Biochemist: The target is an acyl-CoA thioester hydrolase of the YbgC/YbaW family, from Prevotellaceae. Its sequence: MIVMTTSIASVQAIACHIDIHQIKTLTIMTETTHQADKQSSQDGTPTPRGRAGERPQGNYIFETRMEVRDYECDIEGIVNNANYLHYTEHTRHRFLRHAGLSFAQMHEKGVDAVVARMNLAFKTPLRCDDEFISRLALKKEGVRYVFTHDLFRASDEKLSFHAVVELVCLVNGRLAVSEDYDRAFEPFLQPK

The starting binder, a 64-residue minibinder: QNDDYAEIRRELEENIKLLEKLIKLVEKMKKETSSPGEKEYYEAMLEELREMLEYFKEILRNNQ

Folding the sequences together gives this model.
């Protein structure tokens, strides 16, 4: 089935899928110590500072509950690695609508988002019939929109998957900042 | 400003090199299998990889 998708995350999902089947990988990085330690919800729980009683801001600015489907698993009932990227992409689509935009509407205006870089860490596997909470955080670094994705298994809240996805905009085919994306994302940007 | 996009262009060039390697590997897998079902699977995968390769190449052509 050939679908006209512009998802750039598919490059890394395809590479990940191929590595499972036959290819020694390459680039799927194990940032086990650095990224996992910082993104663990147990370690990353904000401590209030400043005014007494002020609620701490969480790192995550959006979440959605999802469920593993049978066809996303291998014969042993474990989720195929490529589907983790599909889960994060879905979450970004839902977040974009929450922020008042859609990838399709922006594409019609000549504005596209392209993945320039990904860093992935596979933690506790998801299995058939698992439910999970897909959370994301957003920051802007220079011209990049940096999404940090964490998938938590709903039954015990263990971290299953971590990804940092770095997006940049094309405006009419040229690398450029999009005022529409900047405006829509501004209320959600984390400090620094 | 120009420095911000220079690194992005290098990363896109790395993605192109990765895609070229993956395409050659999948072409080899397709040639070595005798299963018609596997050949169709590899052909579909190659089509997606080649579309993505051309997409990244076009981005670089438009952005030097």
């Amino acid at each position: 089935m050939i679908v006209m998708t512009t998802s750039i995350a598919s490059v890394q999902a395809i590479a990940c899928h191929i590595d499972i089947h036959q290819i020694k990988t390459l680039t799927i990085m194990t940032e086990t110590t650095h990224q996992a330690d910082k993104q663990s919800s147990q370690d990353g729980t904000p401590t209030p500072r400043g005014r007494a009683g002020e609620r701490p801001q969480g790192n995550y600015i959006f979440e959605t509950r999802m469920e593993v489907r049978d066809y996303e698993c291998d014969i042993e009932g474990i989720v195929n690695n490529a589907n983790y990227l599909h889960y994060t992409e879905h979450t970004r689509h839902r977040f974009l609508r929450h922020a008042g935009l859609s990838f399709a509407q922006m594409h019609e205006k000549g504005v596209d988002a392209v993945v320039a870089r990904m860093n992935l860490a596979f933690k506790t596997p998801l299995r058939c019939d698992d439910e999970f909470i897909s959370r994301l955080a957003l920051k802007k670094e220079g011209v990049r929109y940096v999404f940090t994705h964490d998938l938590f298994r709903a039954s015990d809240e263990k971290l299953s998957f971590h990804a940092v996805v770095e997006l940049v905009c094309l405006v009419n085919g040229r690398l450029a900042v999009s005022e529409d994306y900047d405006r829509a994302f501004e209320p959600f940007l984390q400090p620094k | 400003q120009n420095d911000d996009y220079a690194e992005i262009r290098r990363e896109l060039e790395e993605n192109i090199k990765l895609l070229e390697k993956l395409i050659k590997l999948v072409e080899k897998m397709k040639k070595e299998t005798s299963s018609p079902g596997e050949k169709e699977y590899y052909e579909a995968m190659l089509e997606e990889l080649r579309e993505m390769l051309e997409y990244f190449k076009e981005i670089l052509r438009n952005n030097q």

Where does it sit?

Structural biologist: Its two helices lie against the target's strands, neighboring loops and N-terminal stretch. Every structure and binding effect here is computed, not measured.

Biochemist: Take the binder replacements Y5K and L25F. Tyr5 rests on target Val143, Leu175 and Ala176 and hydrogen-bonds to the Val177 backbone; Leu25 grazes target Ile18. Does this variant weaken the interaction?

Structural biologist: Yes, the predicted interaction is far weaker, with no reliable placement. Lysine probably suits that nonpolar patch poorly, though L25F may contribute.

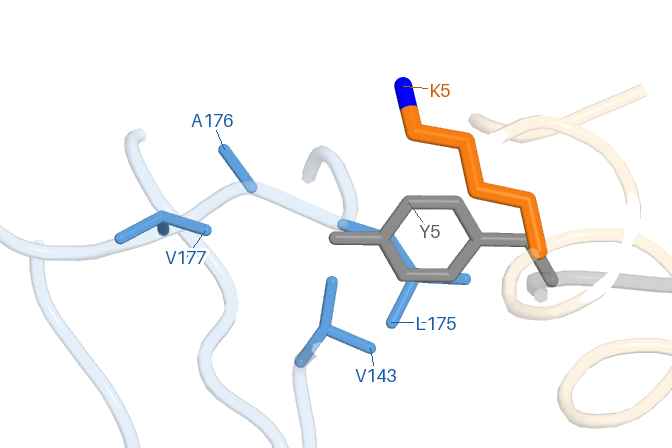
Y5K beside Val143, Leu175, Ala176 and Val177, with the old side chain gray, the new orange and target residues blue. Here and below, any dashes link polar atoms that lie close in one sampled model; the description keeps to bonds found in a majority of the models.

Biochemist: Leu18 brushes target Gln12, and Phe56 leans on target Ile8. Are L18Q and F56Y likely to strengthen binding?

Structural biologist: Yes, the prediction improves, making this the incumbent, the design to beat. Gln18 has no lasting contact, but Tyr56 and binder Asn15 hydrogen-bond to the target's Val115 backbone, while binder Ile59 leaves Val114. The added hydroxyl plausibly satisfies an exposed strand edge.

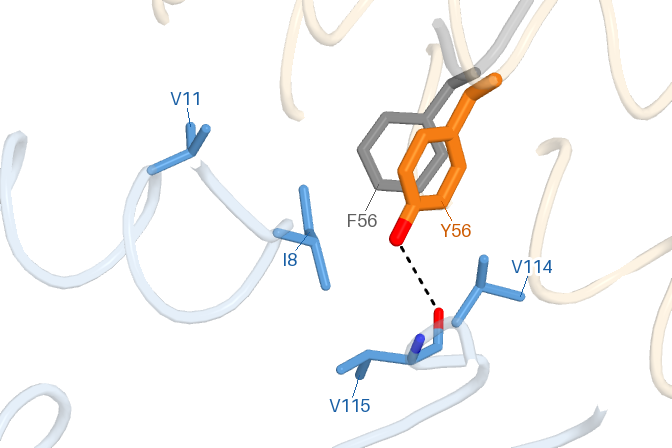
F56Y with target Ile8, Val11, Val114 and Val115.

Biochemist: Leu19 touches target Val11; Met45 touches target Ile14 and Ile18. Which direction does binding move with L19Y and M45A?

Structural biologist: It stays about flat in the model, so neither is kept. The binder shifts, Tyr19 meets target Ile14, and Ala45 just reaches His17. Those N-terminal contacts seem interchangeable.

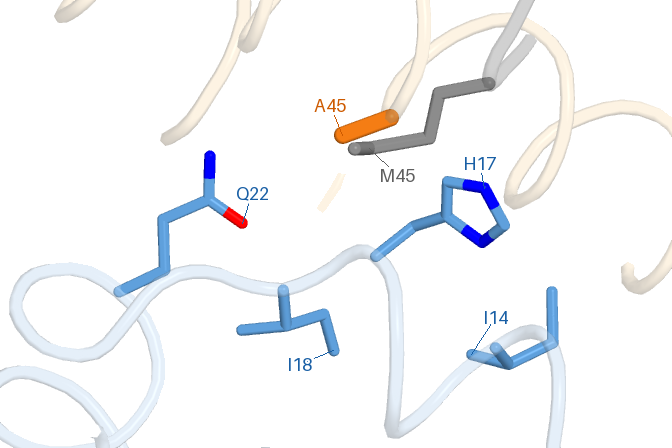
M45A with target Ile14, His17, Ile18 and Gln22.

Biochemist: Would Y5N, L22F, L49K and M52K be a gain or a loss? Tyr5 covers its patch, Leu22 touches target Ala15, Leu49 grazes target Val11, and Met52 contacts target Ser7 and Val11.

Structural biologist: A large predicted loss, without a dependable pose. Removing the Tyr5 ring and putting lysines near nonpolar surface could both hurt.

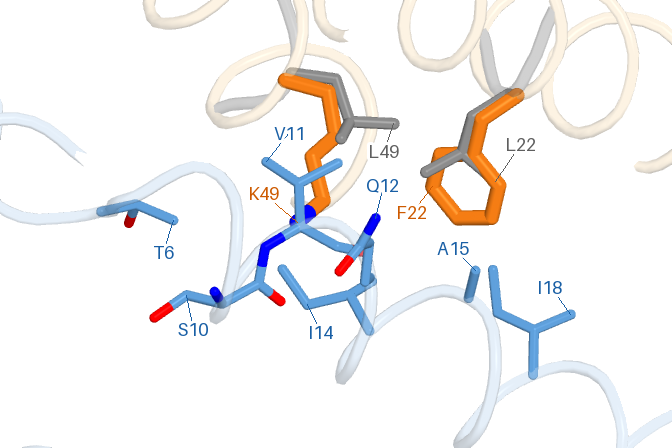
L22F and L49K, laid onto the earlier design's pose, near target Val11, Ile14 and Ala15.

Biochemist: Asn15 bonds to the target's Val115 backbone, Leu22 contacts target Ala15, Glu48 contacts target Ile14, and Tyr42 has no regular partner. Do N15Q, L22E, Y42M and E48D weaken the interaction?

Structural biologist: No, it is computed to be essentially unaffected, and the incumbent stays. In a shifted pose, Gln15 bonds to the target's Ala116 backbone and Glu22 to His17; Met42 and Asp48 hold nothing. New hydrogen bonds may offset lost packing.

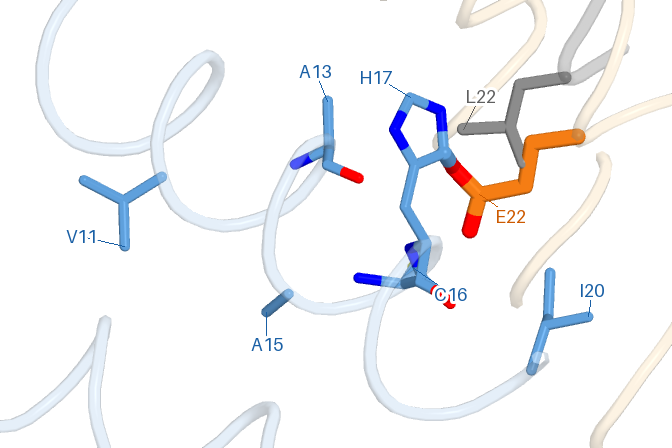
L22E near target Ala15, Cys16 and His17.

Biochemist: Leu12 skims target Val115 and Ala116, Val26 skims target Ile18, Leu49 skims target Val11, and Met52 sits on target Ser7 and Val11. Are L12F, V26A, L49Y and M52G likely to strengthen binding?

Structural biologist: Yes, by prediction, and all are carried forward. Phe12 spans target Val114, Ala116 and Leu175, Tyr49 reaches target Ile18, and Ala26 and Gly52 sit free. The binder resettles: its Tyr41 finds Asn80, Ile59 regains Val114, and Asn15 loses its bond. Phenylalanine may fill space that leucine left, though nothing isolates it.

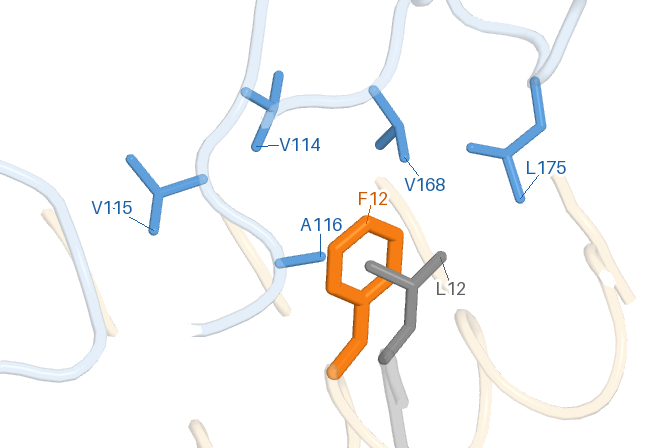
L12F among target Val114, Ala116 and Leu175.

Biochemist: Leu22 now grazes target Asp19, Glu48 meets target His17, Tyr49 meets target Ile18, and Met29 is unengaged. Which way does binding go with L22A, M29L, E48A and Y49A?

Structural biologist: Nowhere, says the model; the incumbent remains. After a shift, the alanines skim target Val11 and Leu29 picks up Ile18. The Tyr49 contact appears replaceable.

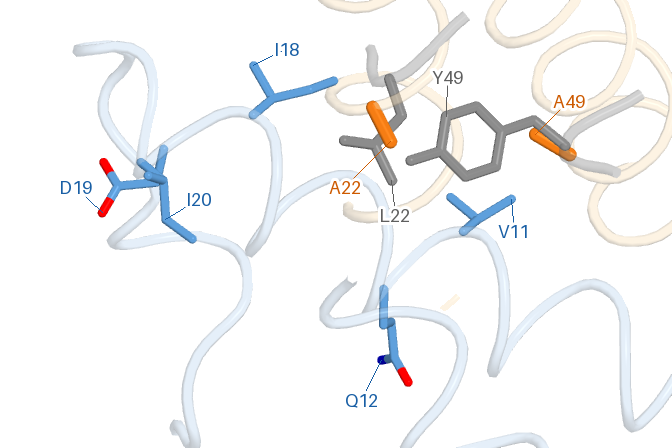
L22A and Y49A near target Val11, Ile18 and Asp19.

Biochemist: Glu11 forms a salt bridge with target Arg144, Phe12 occupies its patch, Leu25 is free, and Asn63 lies on target Arg174 and Leu175, bonding to the Gly173 and Leu175 backbones. Are E11R, F12L, L25E and N63G a gain or a loss?

Structural biologist: A heavy predicted loss, leaving no trustworthy pose. Arginine facing Arg144 should repel, and the ring and amide disappear too, so blame cannot be apportioned.

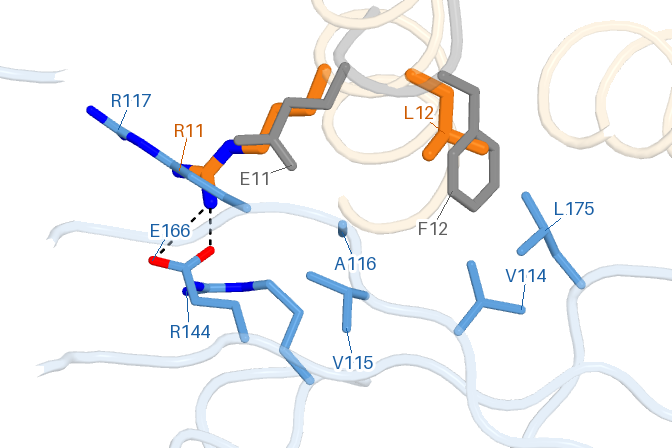
E11R and F12L near target Val114, Arg117, Arg144 and Leu175.

Biochemist: Tyr5 keeps its packing and backbone bond, and Leu19 lies on target Ile18. Do Y5N and L19Y weaken the interaction?

Structural biologist: Yes, the modelled interaction weakens, and they are dropped. Asn5 retains only target Leu175, and Tyr19 hardly reaches Ile14. L19Y appeared earlier in a neutral variant, which suggests the lost ring matters more.

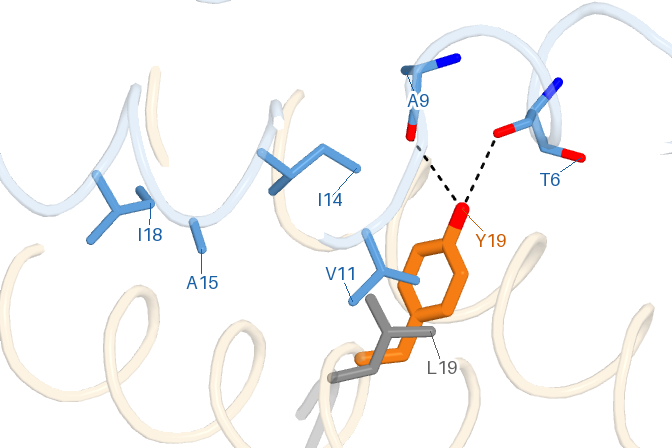
L19Y near target Ile14, Ala15 and Ile18.

Biochemist: Glu11 pairs with target Arg144, and Asn62 bonds through its backbone to target Arg174. Are E11Y and N62W likely to strengthen binding?

Structural biologist: No, they are predicted to weaken it. Trp62 keeps the backbone bond, while Tyr11 lies on target Ala116 and Arg117, hydrogen-bonding to the latter. That apparently cannot replace the salt bridge, though tryptophan may also cost something.

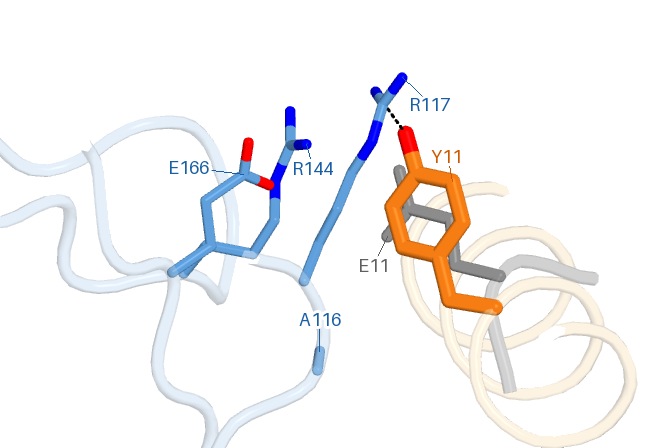
E11Y with target Ala116, Arg117, Arg144 and Glu166.

Biochemist: Glu7 also pairs with target Arg144, Phe12 sits as before, Glu48 touches target His17, and Ile59 covers target Val114 and Leu170. Where does binding move with E7D, F12L, E48S and I59M?

Structural biologist: Steeply downward, in the prediction. Met59 keeps its partners, but Asp7 scarcely reaches target Arg144, Leu12 only brushes Val115, and Ser48 brushes Gln12. Shorter side chains probably sacrifice both charge pairing and packing.

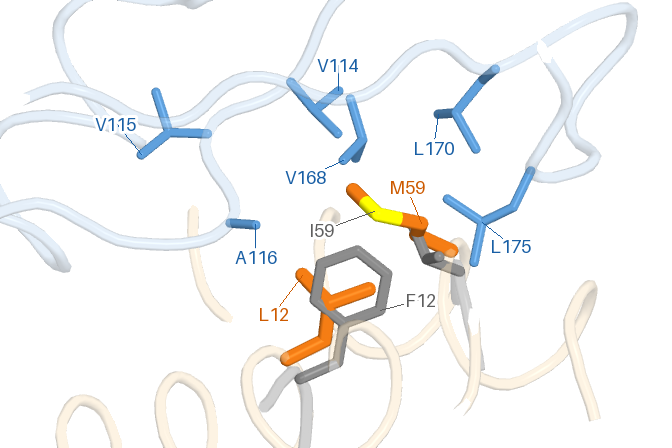
F12L and I59M with target Val114, Ala116, Leu170 and Leu175.

Biochemist: Binder Ile8 nestles against target Val168 and Leu175, and Leu22 grazes target Asp19. Would I8V and L22A be a gain or a loss?

Structural biologist: A predicted gain, giving a new incumbent. Val8 keeps the same partners in a shifted pose, and Ala22 has no stable contact. The contacts don't explain the improvement.

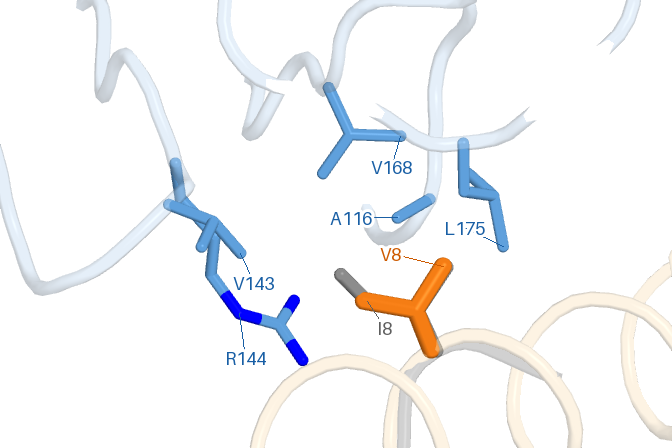
I8V with target Val143, Val168 and Leu175.

Biochemist: Met45 now has no consistent partner, while Ile59 covers target Val114 and Leu170. Do M45A and I59L weaken the interaction?

Structural biologist: Yes, the computed interaction weakens. Ala45 stays unengaged, Leu59 holds only Leu170, and binder Tyr56 also slips off Val114. Since M45A appeared in a neutral variant, isoleucine's shape probably matters.

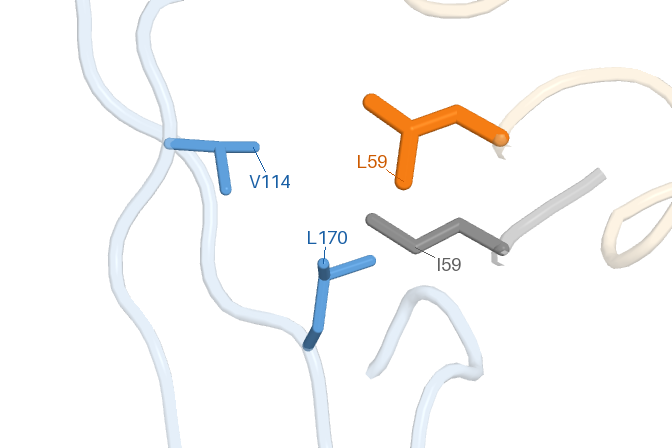
I59L with target Val114 and Leu170.

Biochemist: Tyr5 now bonds to the target's Ala176 and Val177 backbones, Asn15 to the Ala116 backbone; Phe12 fills its patch and Glu51 is free. Are Y5F, F12L, N15F and E51Y likely to strengthen binding?

Structural biologist: No, weaker binding is expected. Phe5 keeps the packing without the hydrogen bonds, and Leu12 retains only Ala116. Phe15 meets target Ile8, and Tyr51 target Ile2 and Val3, seemingly poor compensation.

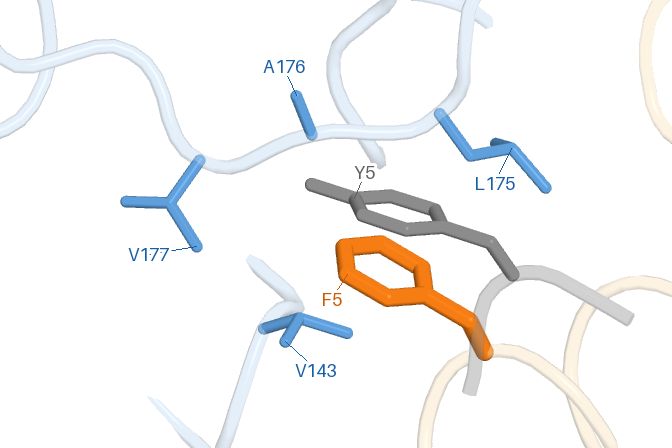
Y5F with target Val143, Leu175, Ala176 and Val177.

Biochemist: Tyr41 rests on target Asn80 and Ala82, and Tyr55 on target Val114; Leu25 and Tyr49 are unengaged. Which direction does binding take with L25E, Y41K, Y49W and Y55M?

Structural biologist: The prediction stays about level, so the incumbent holds. Glu25 is free, Lys41 grazes target Asn80, Trp49 finds Cys16 and Ile20, and Met55 keeps Val114, which binder Tyr56 leaves. Gains and losses may cancel.

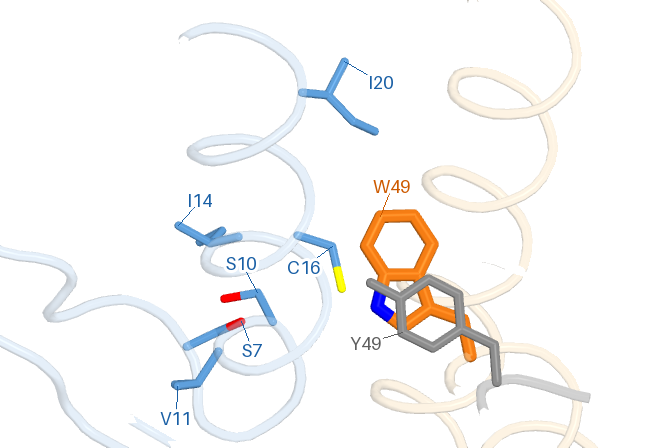
Y49W near target Ile14, Cys16 and Ile20.

Biochemist: Tyr5 and Asn63 grip the loop around target Leu175, Val8 touches target Val168 and Leu175, and Glu48 skims target Val3 and His86. Would Y5V, V8H, E48H and N63S be a gain or a loss?

Structural biologist: A large computed loss, with no credible placement. Shortening both loop-binding residues while putting histidine against nonpolar surface probably undoes the fit.

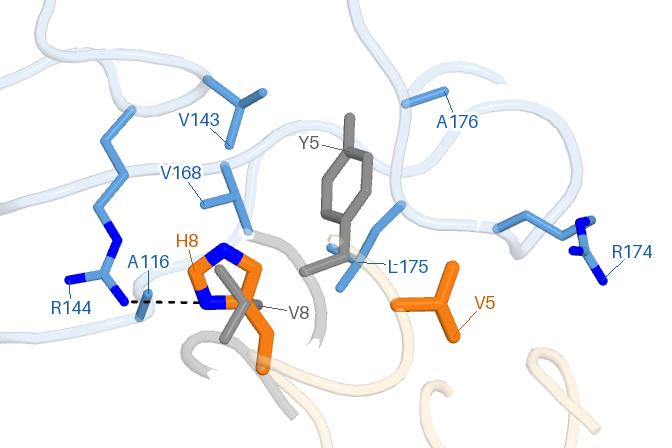
V8H and Y5V near target Val143, Val168, Leu175 and Ala176.

Biochemist: Which design comes out best?

Structural biologist: The one carrying I8V, L12F, L18Q, L22A, V26A, L49Y, M52G and F56Y, predicted with a confident interface to bind far better than the start: QNDDYAEVRREFEENIKQLEKAIKLAEKMKKETSSPGEKEYYEAMLEEYREGLEYYKEILRNNQ

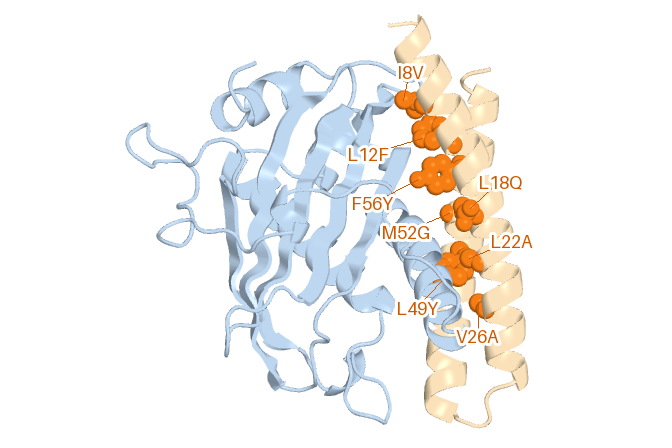
The final complex, target pale blue and binder pale orange, with side chains that differ from the start as orange spheres.

Biochemist: So what does this target want?

Structural biologist: The predictions favor nonpolar packing bordered by hydrogen bonds to the target's backbone, though the evidence comes from combined replacements. On the binder, that means Tyr5 and Asn63 gripping the Leu175 loop, compact Val8 against Val168, aromatic Phe12 over Val114, Ala116 and Leu175, Tyr56 bonding to Val115, branched Ile59 on Val114 and Leu170, and Glu11 facing Arg144.

They disfavor losing the ring or hydroxyl at binder position 5, leucine at 12, removing the negative charge at 11, and shortening Asn63. Contacts with the target's N-terminal stretch come and go, and appear to matter much less.